# Mutating a nanobody against a Flavobacterium Hpt domain

The starting design was a 113-residue nanobody modelled against a largely helical surface of an Hpt domain-containing protein from Flavobacterium.

Target sequence: MKEIPNLEYINQLSKANLELKKRLITVLKTEFPNEVKIYETNMASYHYKEAAENVHKLKHKIALLGLEKGYDITRNFEEQLKKDRNESQGEFEKILINIKIFLDKL

Starting nanobody: EVQLVESGGGVVQPGGSLRLSCVASRIDSDIYLRAWYRQTPGNQRDWLATIFGDDVTNYADSVKGRFTVSRDNAKNTVYLQMNSLRPEDTALYYCRDEVYRYWGQGTLVTVSS

This is the structural model for those sequences.
């Protein structure tokens, strides 16, 4: 059961409303890179509480892109960061890379 | 996690109006999707309306023109204004967070003479 980012859920939510679908995709493409940049800055500075808030916002986009296992990994990583831990950082950042690749091809 | 609580249901005569409320524990993101559904006994939940965080809305044909979805971000609340109610609108009405896929508990609307 390999997960990849996809638009299946966004298509369901849009109910054939092309304007809504376009707007959801535009917000994802605009916000995701900026949120990742802020996350990376906070992780590089060891500001784990701030990074947890960045991860929380990214979790929203992970859920919309149909990544159910990715959502669970992200939730766990957010909790780790609140406790100054980072065991799931590698797994989380692979999810971000996969999303970036997906969004760039849209 | 978002928790959702619906209210505003009740008994109303045909042709009447009701306004349902859905209070969320918080609004977490610029991407914000809340939807209304309804369910009659023995049937699946039917989608009625969706609102996106900047007021883009979408309606099922069965309620278009009669129902209006809106929001008040200061109160973390989404509303369903229901006008020109008919007996077939009798149902349990649910609010759903479409991003996290959470349901509220439902609020009952009865349209009866």
């Amino acid at each position: 059961m390999k997960e990849i980012p996809n638009l299946e859920y966004i298509n369901q939510l849009s109910k054939a409303n092309l304007e809504l679908k376009k707007r959801l995709i535009t917000v994802l493409k605009t916000e995701f890179p900026n949120e990742v940049k802020i996350y990376e800055t906070n992780m590089a500075s060891y500001h784990y509480k701030e990074a947890a808030e960045n991860v929380h916002k990214l979790k929203h986009k992970i859920a919309l892109l149909g990544l159910e296992k990715g959502y669970d990994i992200t939730r766990n990583f957010e909790e780790q960061l609140k406790k100054d831990r980072n065991e799931s950082q590698g797994e989380f950042e692979k999810i971000l890379i996969n999303i970036k690749i997906f969004l760039d091809k849209l | 996690e978002v928790q959702l609580v619906e209210s505003g249901g009740g008994v109303v005569q045909p042709g009447g109006s009701l306004r349902l409320s859905c209070v969320a524990s918080r609004i977490d993101s610029d991407i914000y999707l809340r939807a209304w559904y309804r369910q009659t006994p023995g049937n699946q939940r039917d989608w009625l309306a969706t609102i996106f965080g900047d007021d883009v809305t979408n309606y099922a044909d069965s309620v278009k023109g009669r129902f209006t979805v809106s929001r008040d971000n200061a109160k973390n609340t989404v509303y369903l204004q229901m006008n020109s109610l008919r007996p077939e609108d009798t149902a349990l009405y649910y609010c759903r967070d479409e991003v996290y896929r959470y349901w509220g508990q439902g609020t009952l609307v009865t349209v009866s003479s």

All structures and outcomes described here were computed, and none was measured. Numbering is sequential along each chain and follows no antibody scheme.

The nanobody's Ile31 and Leu33 in CDR1, with Phe52 and Val56 in CDR2, covered a hydrophobic patch that included target Leu13, Leu20, Leu24, Val27 and Leu64. CDR3 reached target Tyr9, His60 and Tyr71, and its Arg101 formed a salt bridge with target Glu68. Framework Trp47 rested on target Lys15. Each mutant was built on and compared with the baseline, the best design up to that point.

## Y32D

Binder Tyr32 in CDR1 only grazed target His60. With aspartate in its place the mutant ranked better and became the baseline. Asp32 made no lasting contact with the target, so the contacts do not explain the gain.

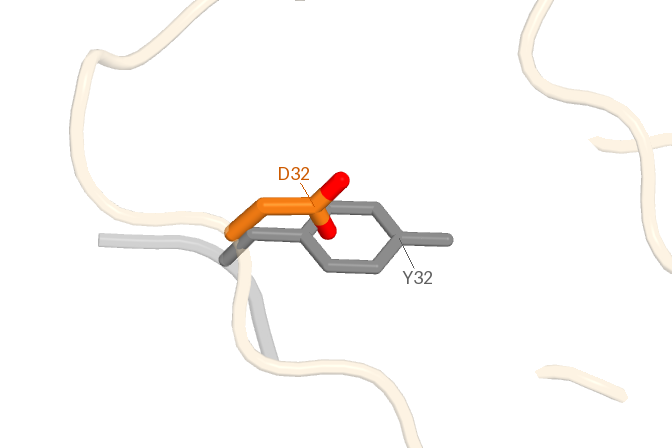
The Y32D site, with the old side chain gray and the new one orange; target residues, blue in close-ups, are too distant to appear here. Dashes in these pictures mark polar contacts in a single prediction; the text goes by what most predictions agree on, which may be fewer bonds.

## S29D/F52L

Ser29 in CDR1 hydrogen-bonded to target His60, while Phe52 in CDR2 lay against target Leu20, Arg23, Leu24 and Val27. The pair was computed to be favorable, and both mutations were kept.

Asp29 had no stable partner, and Leu52 retained all the ring's contacts except Val27. Binder Ile31 gained target Leu28 but left Leu64, while binder Asp28 and Val99 drew back from target His56 and His60, respectively. The smaller leucine may have let the loops settle differently, but neither mutation was tested alone.

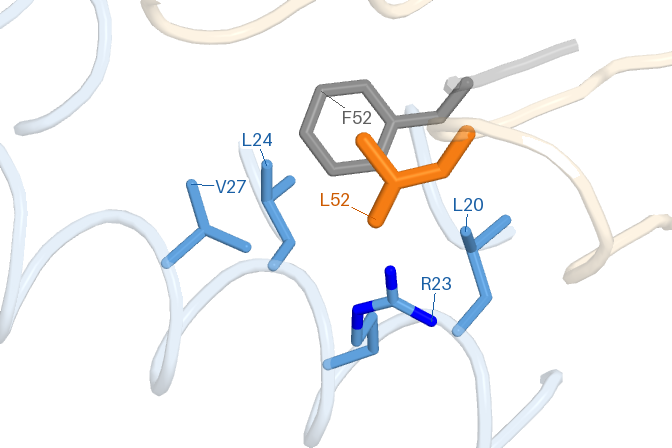
F52L beside target Leu20, Arg23, Leu24 and Val27.

## I31L/R101G

Ile31 in CDR1 touched target Val27 and Leu28, and Arg101 in CDR3 leaned on target Tyr9. This mutant ranked far lower and was dropped. Leu31 kept Val27 and exchanged Leu28 for target Leu64, while Gly101 lost contact with the target. Removing the side chain beside Tyr9 was a plausible cause, though this pair could not separate the two effects.

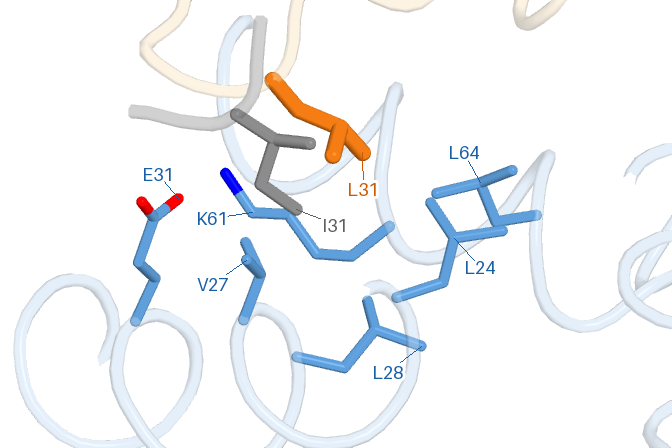
I31L among target Leu24, Val27, Leu28, Glu31, Lys61 and Leu64.

## V99S

Serine replaced CDR3 Val99, which only brushed target His60. The change was predicted to be harmful, so valine stayed. Ser99 nevertheless touched target His60 and Leu64, binder Ile31 gained target Lys61 and Leu64, and binder Tyr100 hydrogen-bonded to the backbone of target His56. These additions do not account for the result, although placing a hydroxyl against leucine may carry a desolvation cost.

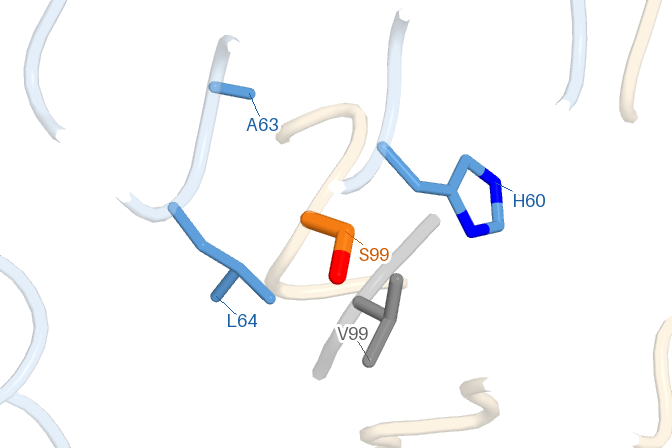
V99S with target His60, Ala63 and Leu64.

## D30S/L33F

In CDR1, Asp30 formed a salt bridge with target Lys61 while sitting near the like charges of target Glu31 and Glu35. Binder Leu33 contacted target Leu13 and Leu24. Together the mutations ranked far worse, and neither was retained.

Ser30 hydrogen-bonded to Glu31 but lacked the salt bridge. Phe33 added target Leu20, and binder Ile31 lost target Leu28. The missing charge, the bulkier ring or both could have been responsible.

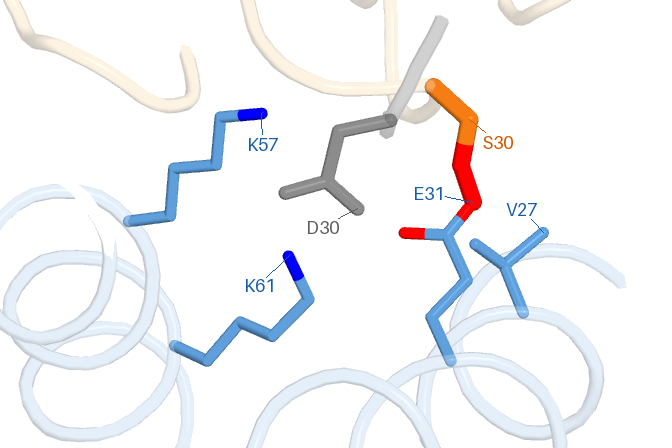
D30S near target Val27, Glu31, Lys57 and Lys61.

## D30H

Binder Asp30, the partner of target Lys61, was next changed alone to histidine. The mutant ranked lower and was set aside. His30 held no consistent contact, suggesting that the salt bridge was worth more than relief from the nearby target glutamates.

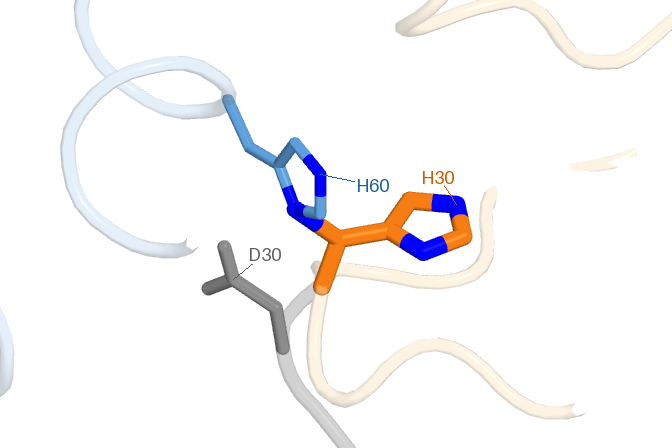
D30H and target His60, with the old binder superimposed on the new pose.

## R101G

This mutation removed the binder Arg101 side chain from beside target Tyr9, leaving binder Ile31 unchanged. It was computed to be strongly unfavorable, and the baseline stood. Gly101 did not engage the target, although binder Ile31 gained target Leu64 and binder Val99 gained target His60. Glycine alone was thus enough for a large loss, perhaps through lost packing, lost charge or a looser CDR3.

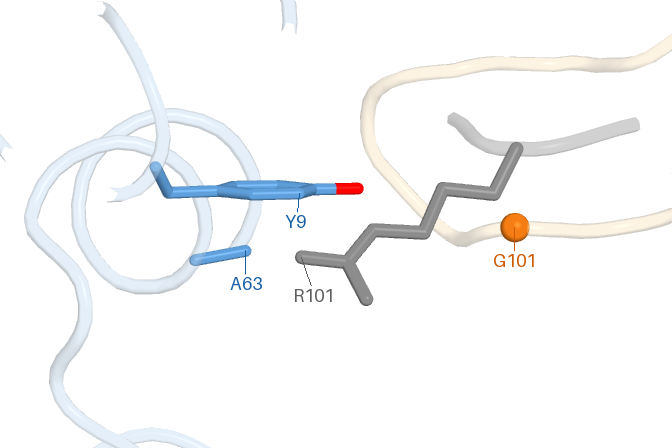
R101G with target Tyr9 and Ala63.

## D30L/R96S

Binder Asp30 paired with target Lys61, whereas Arg96 in CDR3 had only a glancing contact with target Tyr9. The double mutant ranked worse and was discarded. Leu30 scarcely reached Lys61, and Ser96 had no regular partner. Loss of the salt bridge again fitted the outcome, though R96S may have contributed.

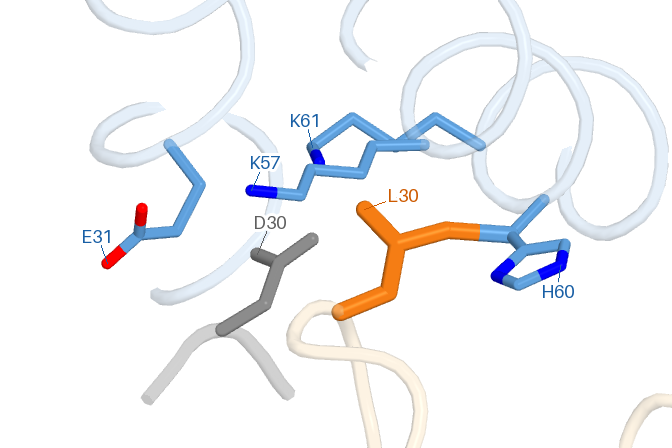
D30L near target Glu31, Lys57, His60 and Lys61.

## D29T/N58D

Binder Asp29 had no stable target contact. Asn58 in CDR2 hydrogen-bonded to target Asn17 and to the backbone of target Ser14. The combination was predicted to be harmful and was not kept. Thr29 remained unengaged, while Asp58 still touched Asn17 but made neither hydrogen bond, which pointed tentatively to position 58.

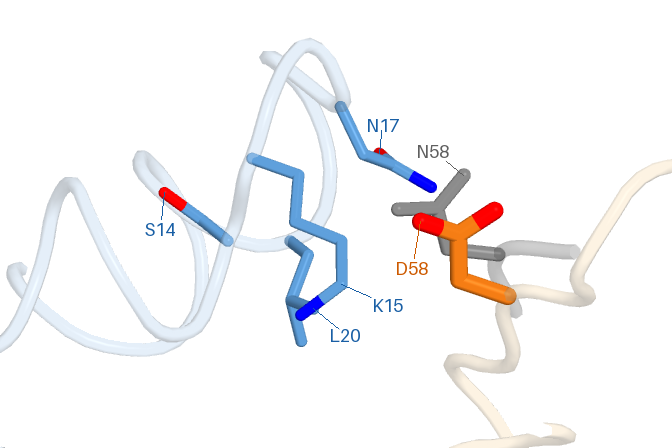
N58D in the double mutant, with target Ser14, Lys15, Asn17 and Leu20.

## N58D

Here only binder Asn58, bonded to target Ser14 and Asn17, was changed. The mutant ranked far lower, so asparagine remained. Asp58 kept the bond to Asn17 but again lost the one to the Ser14 backbone, and a new bond from binder Tyr100 to target His60 did not compensate.

An asparagine side chain can donate a hydrogen bond to a backbone carbonyl and a charged aspartate cannot, which may explain both Asp58 results. Why the loss was milder alongside D29T was unclear.

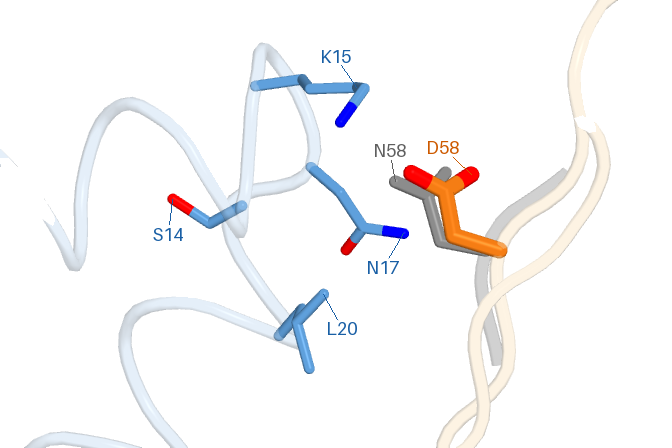
N58D alone, with target Ser14, Lys15, Asn17 and Leu20.

## R101Y

Tyrosine took the place of binder Arg101 against target Tyr9. The substitution was predicted to be very harmful and was dropped. Tyr101 still lay against Tyr9, so that contact alone was apparently insufficient. Arginine's charge or flexible reach may have mattered.

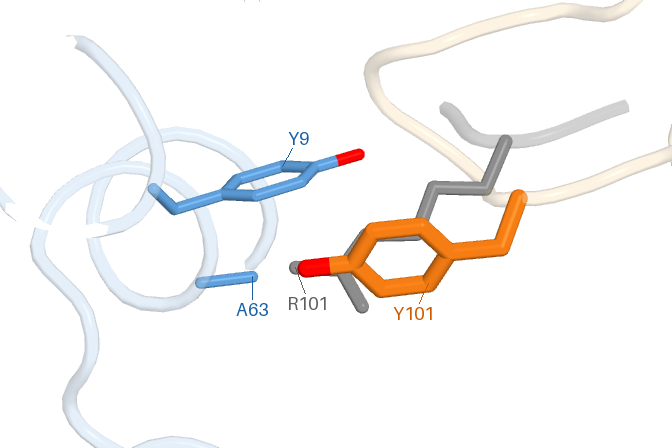
R101Y beside target Tyr9 and Ala63.

## D55W/E98V

Asp55 in CDR2 formed a salt bridge with target Arg23. Glu98 in CDR3 rested on target Leu13 and hydrogen-bonded through a backbone group to target Tyr9. This mutant ranked far worse, leaving the baseline unchanged.

The nanobody could not be placed reliably on the target, so its new contacts were unknown. Replacing acidic interface residues with hydrophobic ones may have upset both loops, but neither mutation could be singled out.

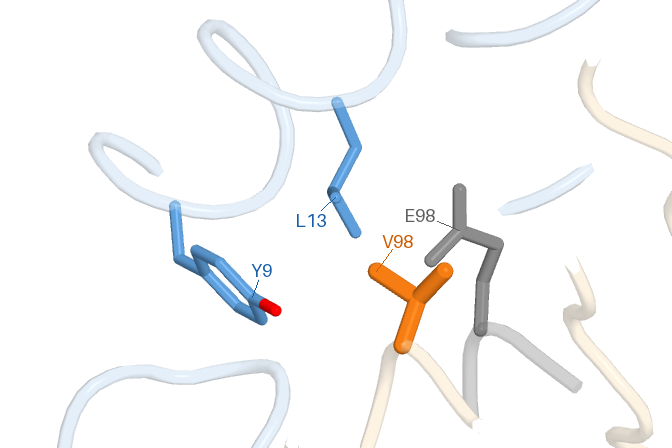
E98V with target Tyr9 and Leu13.

## R101F

Binder Arg101, still against target Tyr9, was changed to phenylalanine. The result was computed to be unfavorable, and arginine stayed. Phe101 touched target Tyr9 and Ala63, and binder Ile31 gained target Lys61. That extra packing may have softened the loss relative to tyrosine or glycine, without replacing arginine's charged group.

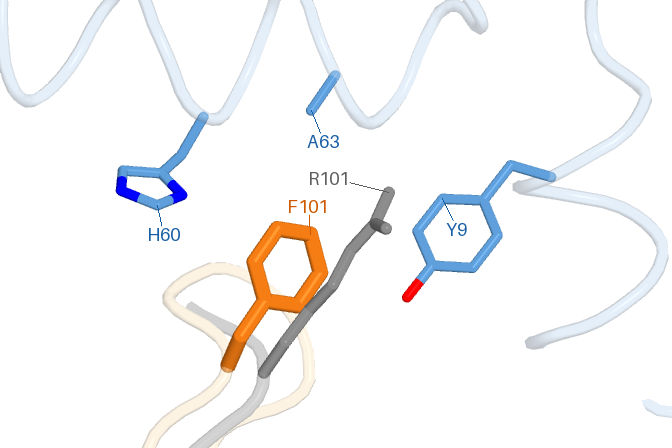
R101F among target Tyr9, His60 and Ala63.

## V56T

Val56 in CDR2 sat against target Leu20 and Arg23. Threonine, similar in shape but carrying a hydroxyl, ranked higher and entered the baseline.

Thr56 kept those contacts and added target Glu19. The salt bridge to target Arg23 passed from binder Asp55 to Asp54, binder Arg101 gained a hydrogen bond to target Tyr9, and binder Ile31 reached target Lys61. A partly polar side chain probably suited this border between hydrophobic and charged surface.

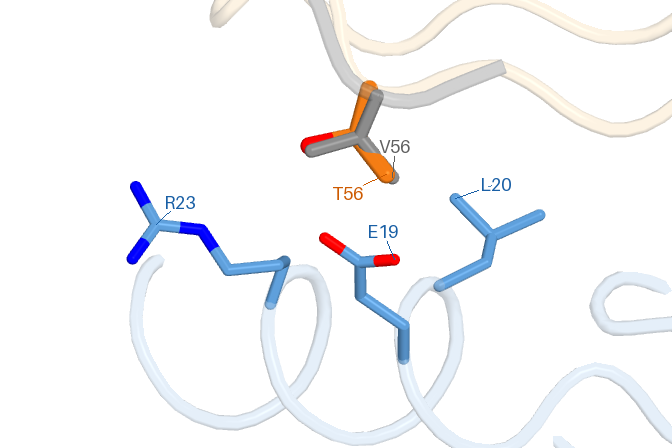
V56T against target Glu19, Leu20 and Arg23.

## D28S

Asp28 in CDR1 made only marginal contact with target Lys57. Serine there was predicted to be helpful and was carried forward. Ser28 had no persistent target contact and nothing else was gained, leaving the improvement unexplained by the interface.

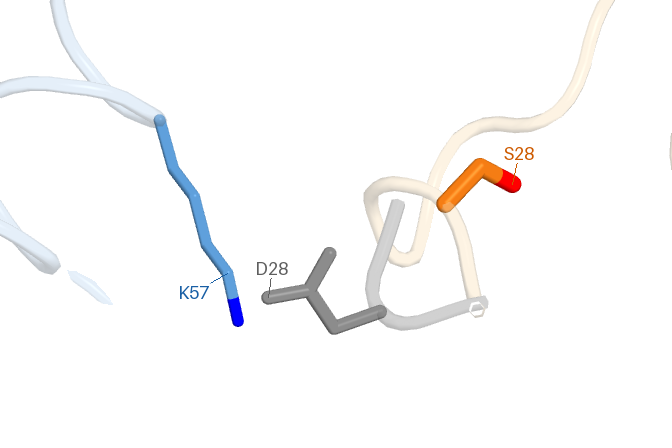
D28S near target Lys57.

## R101F again

In the current baseline, binder Arg101 both lay against target Tyr9 and hydrogen-bonded to it. Phenylalanine once more ranked lower and was not adopted. Phe101 contacted target Tyr9, His60 and Ala63, and binder Val99 gained a backbone hydrogen bond to His60. The bond to Tyr9 was lost, however, and broader packing again seemed a poor substitute for arginine's charged, polar tip.

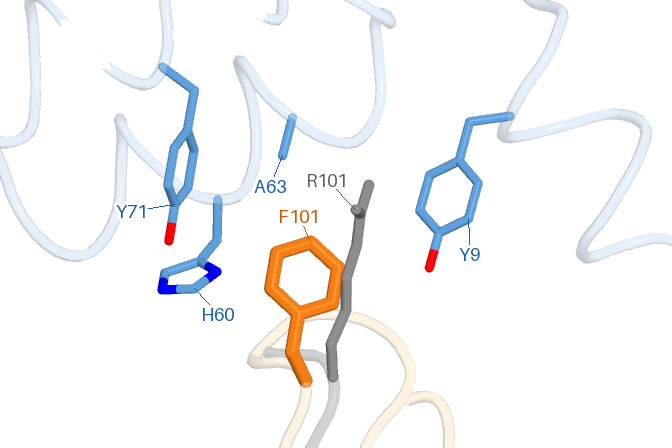
R101F with target Tyr9, His60, Ala63 and Tyr71.

## D28S/S29D/Y32D/F52L/V56T

The best design overall carried these five mutations. It ranked far better than the start, and its interface was predicted with confidence.

Final nanobody: EVQLVESGGGVVQPGGSLRLSCVASRISDDIDLRAWYRQTPGNQRDWLATILGDDTTNYADSVKGRFTVSRDNAKNTVYLQMNSLRPEDTALYYCRDEVYRYWGQGTLVTVSS

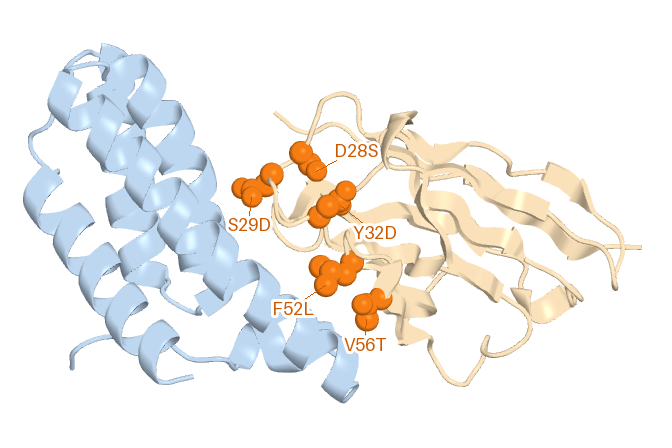
The final complex, with the target pale blue, the binder pale orange and side chains that differ from the start as orange spheres.

## What this target wants from a binder

The predictions favored an aliphatic center, with binder Ile31 on target Val27 and Leu28, binder Leu33 on target Leu13, and binder Leu52 on target Leu20 and Leu24. These positions were changed only in pairs, so their individual preferences remain tentative.

At the edges, they favored binder Thr56 beside target Glu19 and Arg23, the amide of binder Asn58 at the target Ser14 backbone, and binder Arg101 on target Tyr9. The final model also paired binder Asp54 with target Arg23 and kept binder Glu98 against target Tyr9 and Leu13. In CDR1, Ser28 and Asp32 were preferred for reasons the contacts did not reveal. Asp30 outranked every mutant that replaced it, although its salt bridge was not among the final contacts.

The predictions argued against glycine or aromatic rings at binder position 101, aspartate at 58, serine at 99, and the D30S/L33F and D55W/E98V pairs. Added contacts were an unreliable guide, since several mutants gained packing while losing a specific polar interaction and ranked lower.